The starting design was an 88-residue helical minibinder that lay with its first and third helices against a LysR family transcriptional regulator from Mogibacterium timidum.

Target sequence: MNDLQIDYFMAVATNSSFTKTSEELFVSQPAISKQIALMEKELGVKLFIRNNKRTELTEAGRRYYDFLADTRQRWETSSTRSQSSRELRVRL

Starting design: SSLETFLKKALSVLEAFISHLEKELNGKNKKKAKKVIKAINKLKKKFSKKLKKAEKGGFSKKEQKKIEKEVEKDVSEAFKKASIVYVN

Predicted complex (target, then binder):
């Protein structure tokens, strides 16, 4: 998994909307959906419920969102300490 | 030093991984969570030793950059392993 995929997941989860995320990030909905599908394959779980009416997290999706929100915040504050800090943000 | 600050943050992040994995010790992922927690504790010991030496000014700039890259790799791998256990 890479930071782009994590950024897309976090944005869709926060917005509860692929459409709003597409507009905010200036990225097509198919491109966002493709990256999230790759994440789901690597994790071995579905992160969103497949439903045309609403964008909803699965239980696994909710757990992953909570984990990312806590751990990524702690790591982001190291960006000024090394030449690879930008790379680390990309990874998380 | 910047290396000291970096290592302290890395240790804090590893503690967060363990804290989340500990929630899994009463569930279906108990064995996997224990294995990853054990691996992360080994990393914490390694980083703590490096922090003690860094506090004494024991690393050149070249060594500091190398350590930062190694720590980033170790943390990224721990993050991936913890994520897979926590979401399954």
């Amino acid at each position: 998994m890479n930071d782009l995929q994590i950024d897309y997941f976090m944005a869709v989860a926060t917005n509860s909307s692929f459409t709003k995320t597409s507009e905010e990030l200036f990225v097509s909905q198919p491109a966002i959906s493709k990256q999230i599908a790759l994440m789901e394959k690597e994790l071995g779980v579905k992160l969103f419920i497949r439903n045309n009416k609403r964008t909803e997290l699965t239980e696994a999706g909710r757990r992953y969102y909570d984990f990312l929100a806590d751990t990524r915040q702690r790591w982001e504050t190291s960006s000024t300490r090394s030449q690879s800090s930008r790379e680390l943000r990309v990874r998380l | 030093s910047s290396l000291e600050t970096f290592l302290k943050k890395a240790l804090s992040v590893l503690e967060a991984f363990i804290s989340h994995l500990e929630k899994e010790l009463n569930g279906k992922n108990k064995k996997k969570a224990k294995k990853v927690i054990k691996a992360i504790n080994k990393l914490k010991k390694k980083f703590s030793k490096k922090l003690k030496k860094a506090e004494k000014g024991g690393f050149s700039k070249k060594e500091q950059k190398k350590i930062e890259k190694e720590v980033e790799k170790d943390v990224s791998e721990a993050f991936k392993k913890a994520s897979i256990v926590y979401v399954n």

Every structure and effect on binding described here was computed, not measured.

Along binder helix 1, Phe6, Lys9 and Val13 gathered around target Trp75, Phe17 and His20 covered target Phe67, and Glu24 formed a salt bridge with target Arg63. In helix 3, Phe79 reached a hydrophobic patch around target Leu68, Lys80 paired with target Glu42, and Ile84 and Val87 rested against target Leu43.

## Variant 1: Lys9Arg/His20Tyr/Ala39Glu

Lys9Arg/His20Tyr/Ala39Glu was predicted to come out far ahead of the starting design. Binder Arg9 traded contact with target Trp75 for a hydrogen bond to target Thr77. Binder Tyr20 kept the hydrogen bond to target Asp70, and its larger ring also reached target Thr71. Glu39, in binder helix 2, made no lasting contact, so the gain probably arose at the other positions. All three substitutions were carried forward.

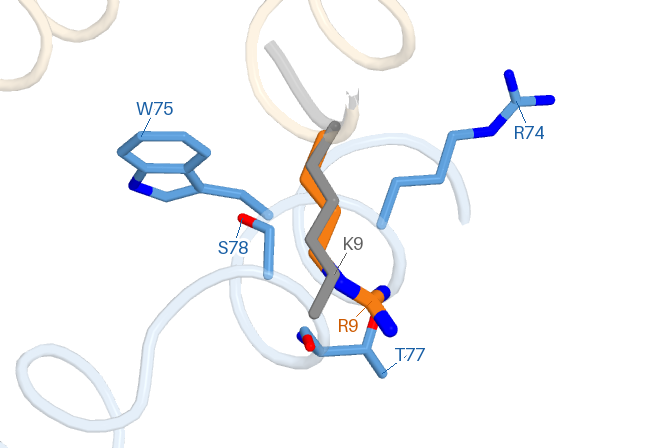
Lys9Arg near target Trp75, Thr77 and Ser78, with the old side chain gray, the new one orange and target residues blue. The close-ups each come from a single predicted structure, whose polar contacts are dashed; the text counts only contacts that most of the models share.

## Variant 2: Phe17His/Ser83Ala

With Phe17His/Ser83Ala, the modelled binder appeared to bind more tightly. Binder His17 stayed against target Phe67 but gave up target Thr71, which binder Phe79 picked up. Binder Ala83 met target Tyr64 and Phe67 as serine had, its methyl group perhaps suiting those rings better than a hydroxyl. Binder Ser12 also gained a hydrogen bond to target Arg74. This became the best design so far.

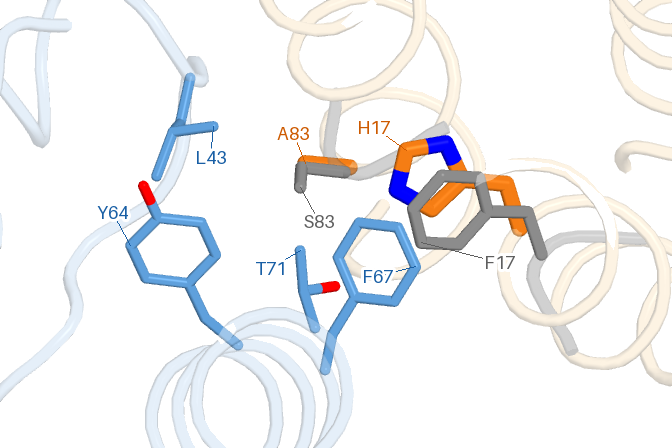
Ser83Ala and Phe17His beside target Tyr64, Phe67 and Thr71.

## Variant 3: Ala83Leu/Val87Met

Once the binder acquired Ala83Leu/Val87Met, the complex was predicted to be much less stable. Both original side chains had nestled against target Tyr64, where larger ones may not fit, but no reliable binding arrangement emerged to confirm this. Neither substitution was kept.

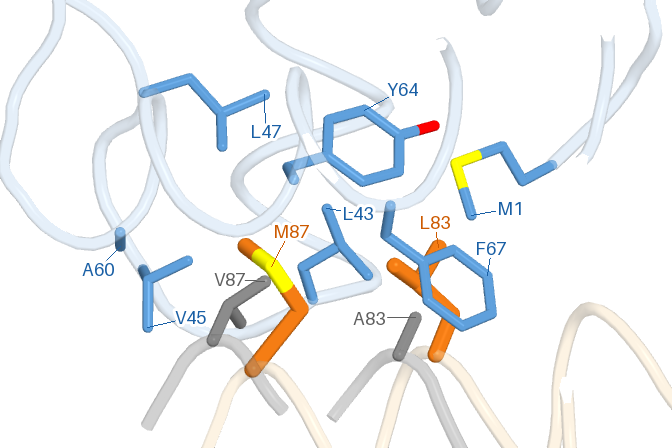
Val87Met and Ala83Leu near target Val45, Tyr64 and Phe67.

## Variant 4: Val13Thr/Val75Leu

Introduced into the binder, Val13Thr/Val75Leu reduced the computed affinity. Both valines had touched target Trp75, whereas the more polar threonine only grazed it and the leucine made no steady contact. A looser hydrophobic enclosure of the indole was the likely cost, and variant 2 stood.

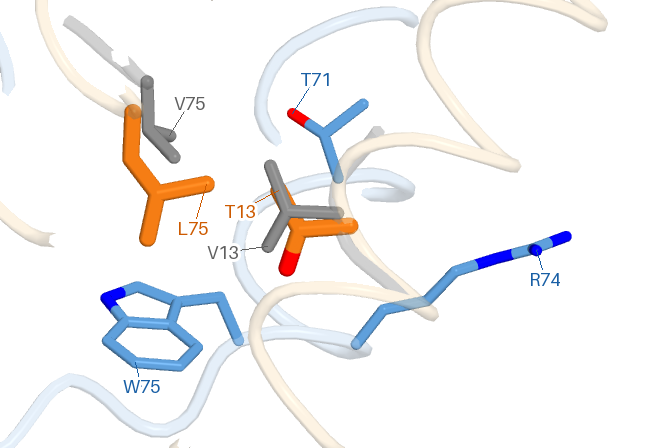
Val13Thr and Val75Leu around target Arg74 and Trp75.

## Variant 5: Val13Trp/Lys80Trp/Tyr86Glu

Val13Trp/Lys80Trp/Tyr86Glu seemed to leave predicted affinity far lower. The binder could not be placed with confidence, so the cause was uncertain. The substitutions added bulk beside target Trp75, removed the charge paired with target Glu42 and took an aromatic ring away from target Phe67. All were discarded.

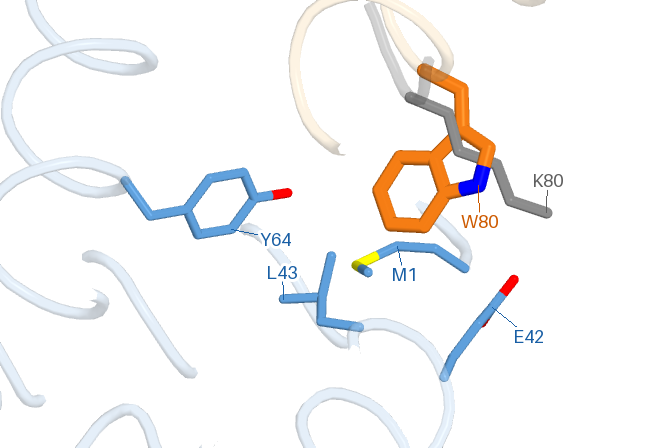
Lys80Trp near target Met1, Glu42 and Leu43.

## Variant 6: Ala10Ser/Glu24Asp

When Ala10Ser/Glu24Asp was introduced, modelled binding weakened sharply. Binder Ser10 scarcely met target Trp75, against which alanine had packed. The shorter binder Asp24 still paired with target Arg63, but binder Tyr20 lost its hydrogen bond to target Asp70. Small disturbances at two points on helix 1 may have added up, and the pair was dropped.

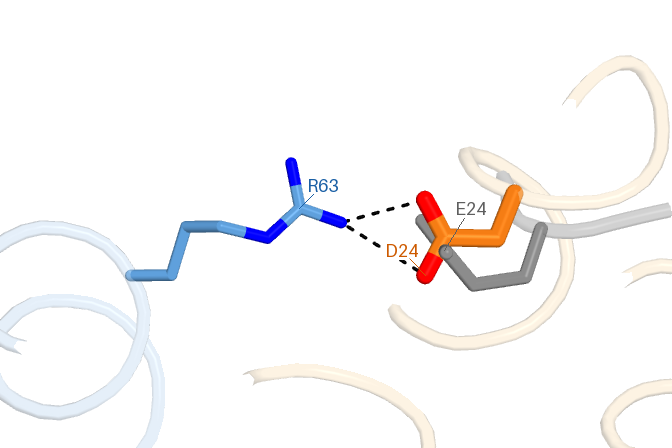
Glu24Asp opposite target Arg63.

## Variant 7: Val13Met/Phe79Tyr

Val13Met/Phe79Tyr was predicted to fall far behind the best design so far. Binder Met13 kept target Trp75 but lost target Arg74, as did binder Ser12 its hydrogen bond to that arginine. Binder Tyr79 hydrogen-bonded to target Tyr64 but left target Thr71. The new bond apparently could not offset these losses, and variant 2 was retained.

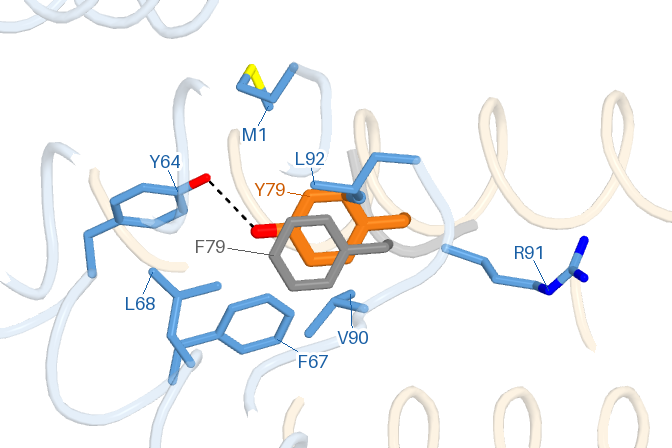
Phe79Tyr among target Tyr64, Phe67, Leu68 and Leu92.

## Variant 8: Tyr20Gly/Lys80Ile

With Tyr20Gly/Lys80Ile, the binder was expected to bind much less tightly, and its position on the target was unresolved. Glycine removed the side chain that had covered target Phe67 and bonded to target Asp70, while isoleucine could form no salt bridge with target Glu42. Either loss might have mattered, and neither substitution was adopted.

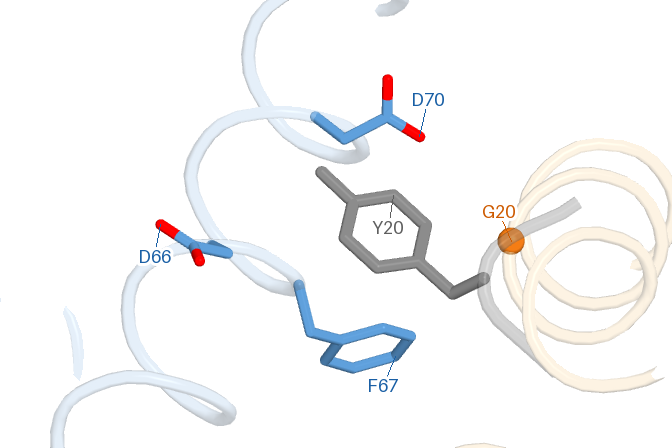
Tyr20Gly beside target Asp66, Phe67 and Asp70.

## Variant 9: Arg9Gln/Glu24Ile

After the binder acquired Arg9Gln/Glu24Ile, the computed complex was less stable. Binder Gln9 preserved the hydrogen bond that arginine made to the backbone of target Trp75 in variant 2, but no longer reached target Thr77. Uncharged binder Ile24 merely brushed target Arg63. The missing salt bridge plausibly contributed, and the pair was set aside.

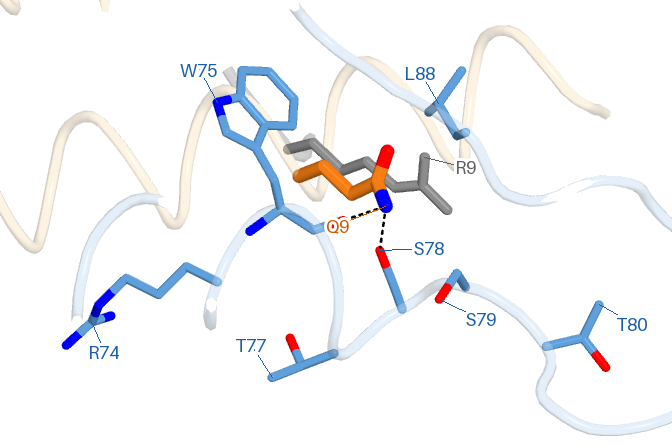
Arg9Gln near target Trp75, Thr77 and Ser78.

## Variant 10: Val13Thr/Glu15Lys/Val87Leu

Placed in the binder, Val13Thr/Glu15Lys/Val87Leu severely compromised predicted affinity. Binder Thr13 left target Arg74 but bonded to the backbone of target Trp75, and binder position 15 remained outside the interface. Binder Leu87 added target Leu43, while nearby binder Ala83 lost target Tyr64. These mixed changes did not explain so large a drop. Variant 2 remained the best design so far.

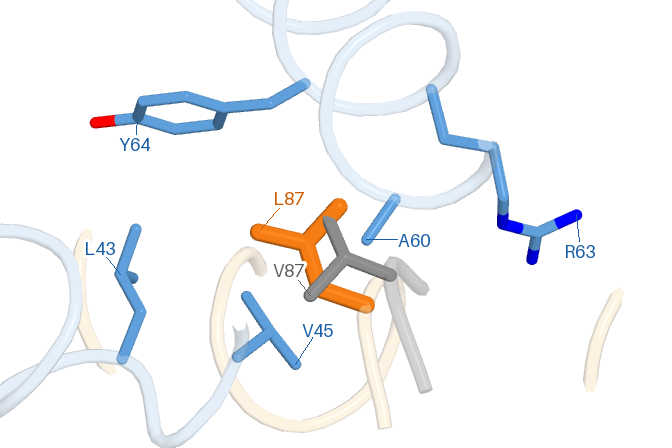
Val87Leu against target Leu43, Val45, Arg63 and Tyr64.

## Variant 11: Arg9Glu/Glu24Met

Arg9Glu/Glu24Met appeared to leave computed affinity much lower. Binder Glu9 still touched target Trp75 but lost the backbone hydrogen bond, and binder Met24 let go of target Arg63. Binder Tyr20 and Tyr86 each lost a hydrogen bond too, suggesting a wider loosening of polar contacts. The variant was discarded.

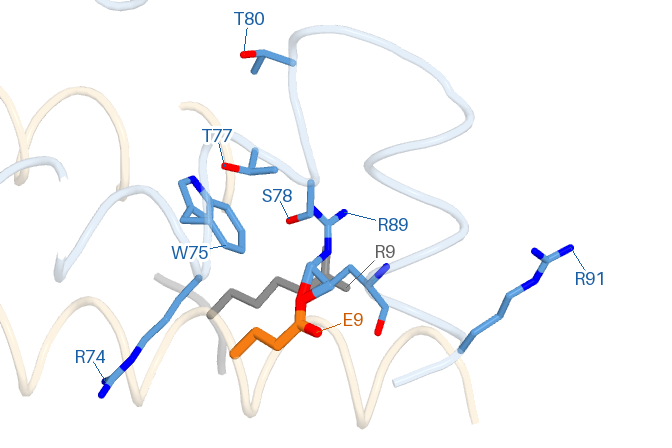
Arg9Glu near target Arg74, Trp75 and Thr77.

## Variant 12: Ser12Arg/Ile84Asn

On introducing Ser12Arg/Ile84Asn, binding was predicted to weaken greatly. Binder Arg12 lost serine's hydrogen bond to target Arg74, possibly because the two positive charges repelled. Polar binder Asn84 only skimmed target Leu43, which isoleucine had supplied with a hydrophobic partner. Neither was carried forward.

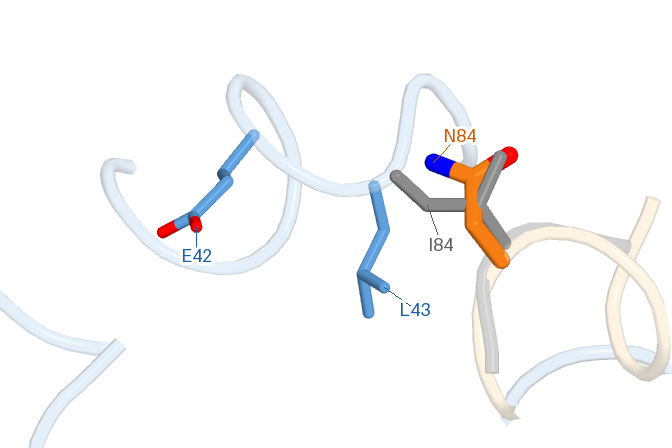
Ile84Asn beside target Glu42 and Leu43.

## Variant 13: Arg9Thr/Lys80Asp

Arg9Thr/Lys80Asp came out far behind variant 2 in the predictions. The short binder Thr9 touched target Trp75 without bonding to its backbone. Binder Asp80 found a hydrogen bond to the backbone of target Met1, but put a negative charge beside target Glu42, probably turning attraction into repulsion. Both were dropped.

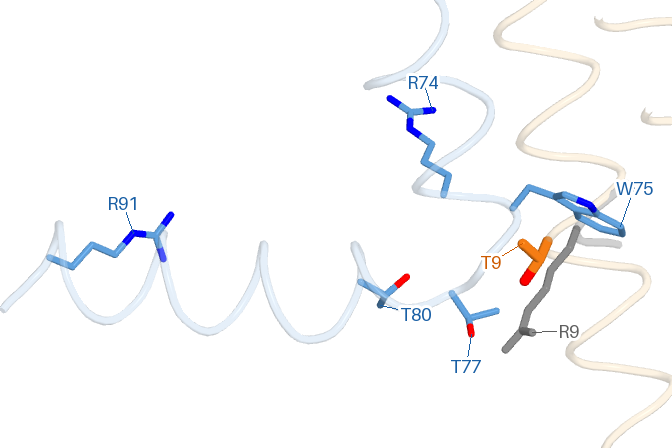
Arg9Thr near target Arg74, Trp75 and Thr77.

## Variant 14: Ser12Thr/Phe79Tyr

With Ser12Thr/Phe79Tyr, the modelled binder held the target far less tightly. Binder Thr12 touched target Arg74 without the hydrogen bond, and binder Tyr79 exchanged target Thr71 for target Met1. Binder Phe6 and Ala10 both lost target Trp75, which suggested that helix 1 had shifted. The best design so far was unchanged.

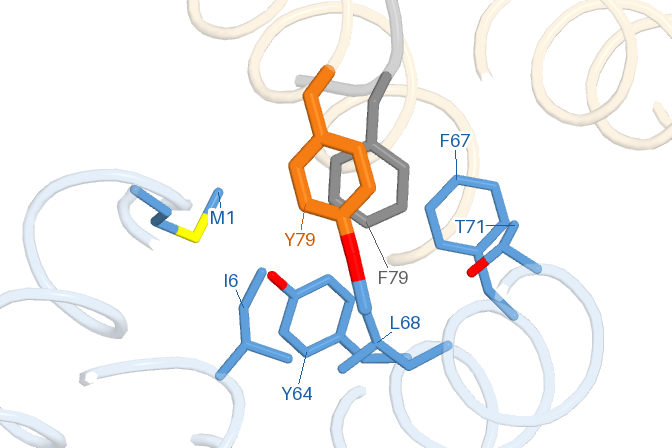
Phe79Tyr among target Met1, Tyr64, Phe67, Leu68 and Thr71.

## Variant 15: Val13Ile/Val87Phe

Once the binder carried Val13Ile/Val87Phe, the complex was expected to be much less stable. One valine had fitted against target Arg74 and Trp75, the other against target Val45, Arg63 and Tyr64. Crowding by the larger side chains was plausible, although no dependable structure was obtained. Both valines stayed.

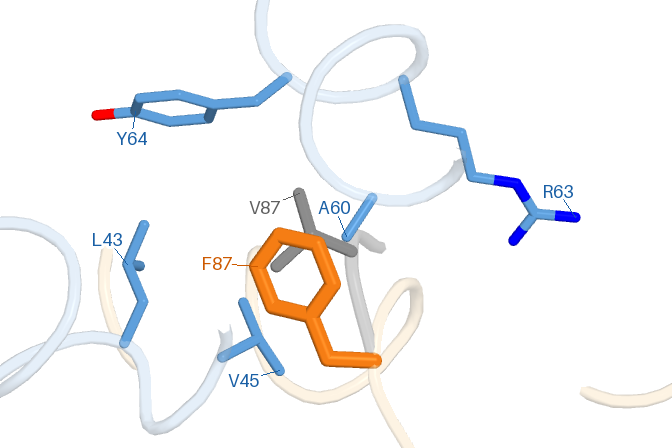
Val87Phe near target Val45, Arg63 and Tyr64.

## Variant 16: Ala16Leu/Phe79Gly

Introduced into the binder, Ala16Leu/Phe79Gly improved predicted affinity. Where alanine had reached only target Arg74, binder Leu16 also spanned target Asp70 and Thr71. Binder Gly79 surrendered nearly all the packing of the phenyl ring, while binder Ser12 gained a backbone hydrogen bond with target Arg74 and binder Glu72 met target Arg91. Fuller packing along helix 1 may have outweighed the lost ring, but neither substitution was tested alone. Both were kept.

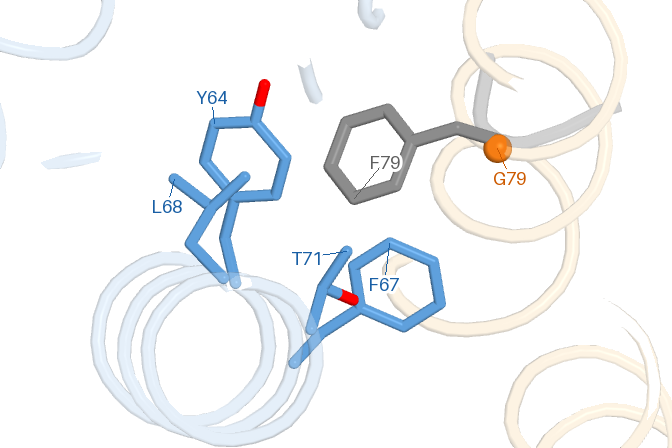
Phe79Gly beside target Tyr64, Phe67, Leu68 and Thr71.

## What the target wants from a binder

The best design overall was variant 16, which carried Lys9Arg/Ala16Leu/Phe17His/His20Tyr/Ala39Glu/Phe79Gly/Ser83Ala and was predicted, with a confidently modelled interface, to bind far better than the start.

Final design: SSLETFLKRALSVLELHISYLEKELNGKNKKKAKKVIKEINKLKKKFSKKLKKAEKGGFSKKEQKKIEKEVEKDVSEAGKKAAIVYVN

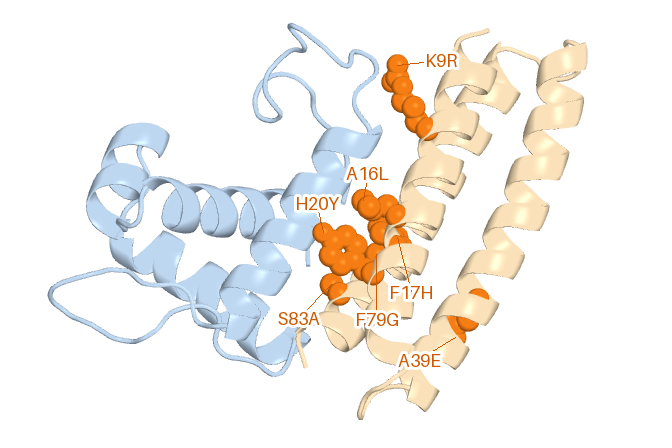
The final complex, with the target pale blue, the binder pale orange and side chains that differ from the start as orange spheres.

On binder helix 1, the predictions favored small nonpolar Ala10 and Val13 against target Trp75, a long Arg9 reaching target Thr77, and Ser12 bonding to target Arg74. Further along, they favored Leu16 across target Thr71, with the rings of His17 and Tyr20 over target Phe67. On binder helix 3, they favored compact Ala83 and Val87 against target Tyr64 and hydrophobic Ile84 against target Leu43. Two salt bridges completed the interface, binder Glu24 with target Arg63 and binder Lys80 with target Glu42.

Predicted binding suffered in variants that broke either charge pair, enlarged binder positions 13, 83 or 87, or made positions 10, 13 or 84 polar. Binder position 79 could do without its ring alongside Leu16, yet both variants with tyrosine there fared poorly. Because substitutions always came in groups, each of these preferences remains an inference.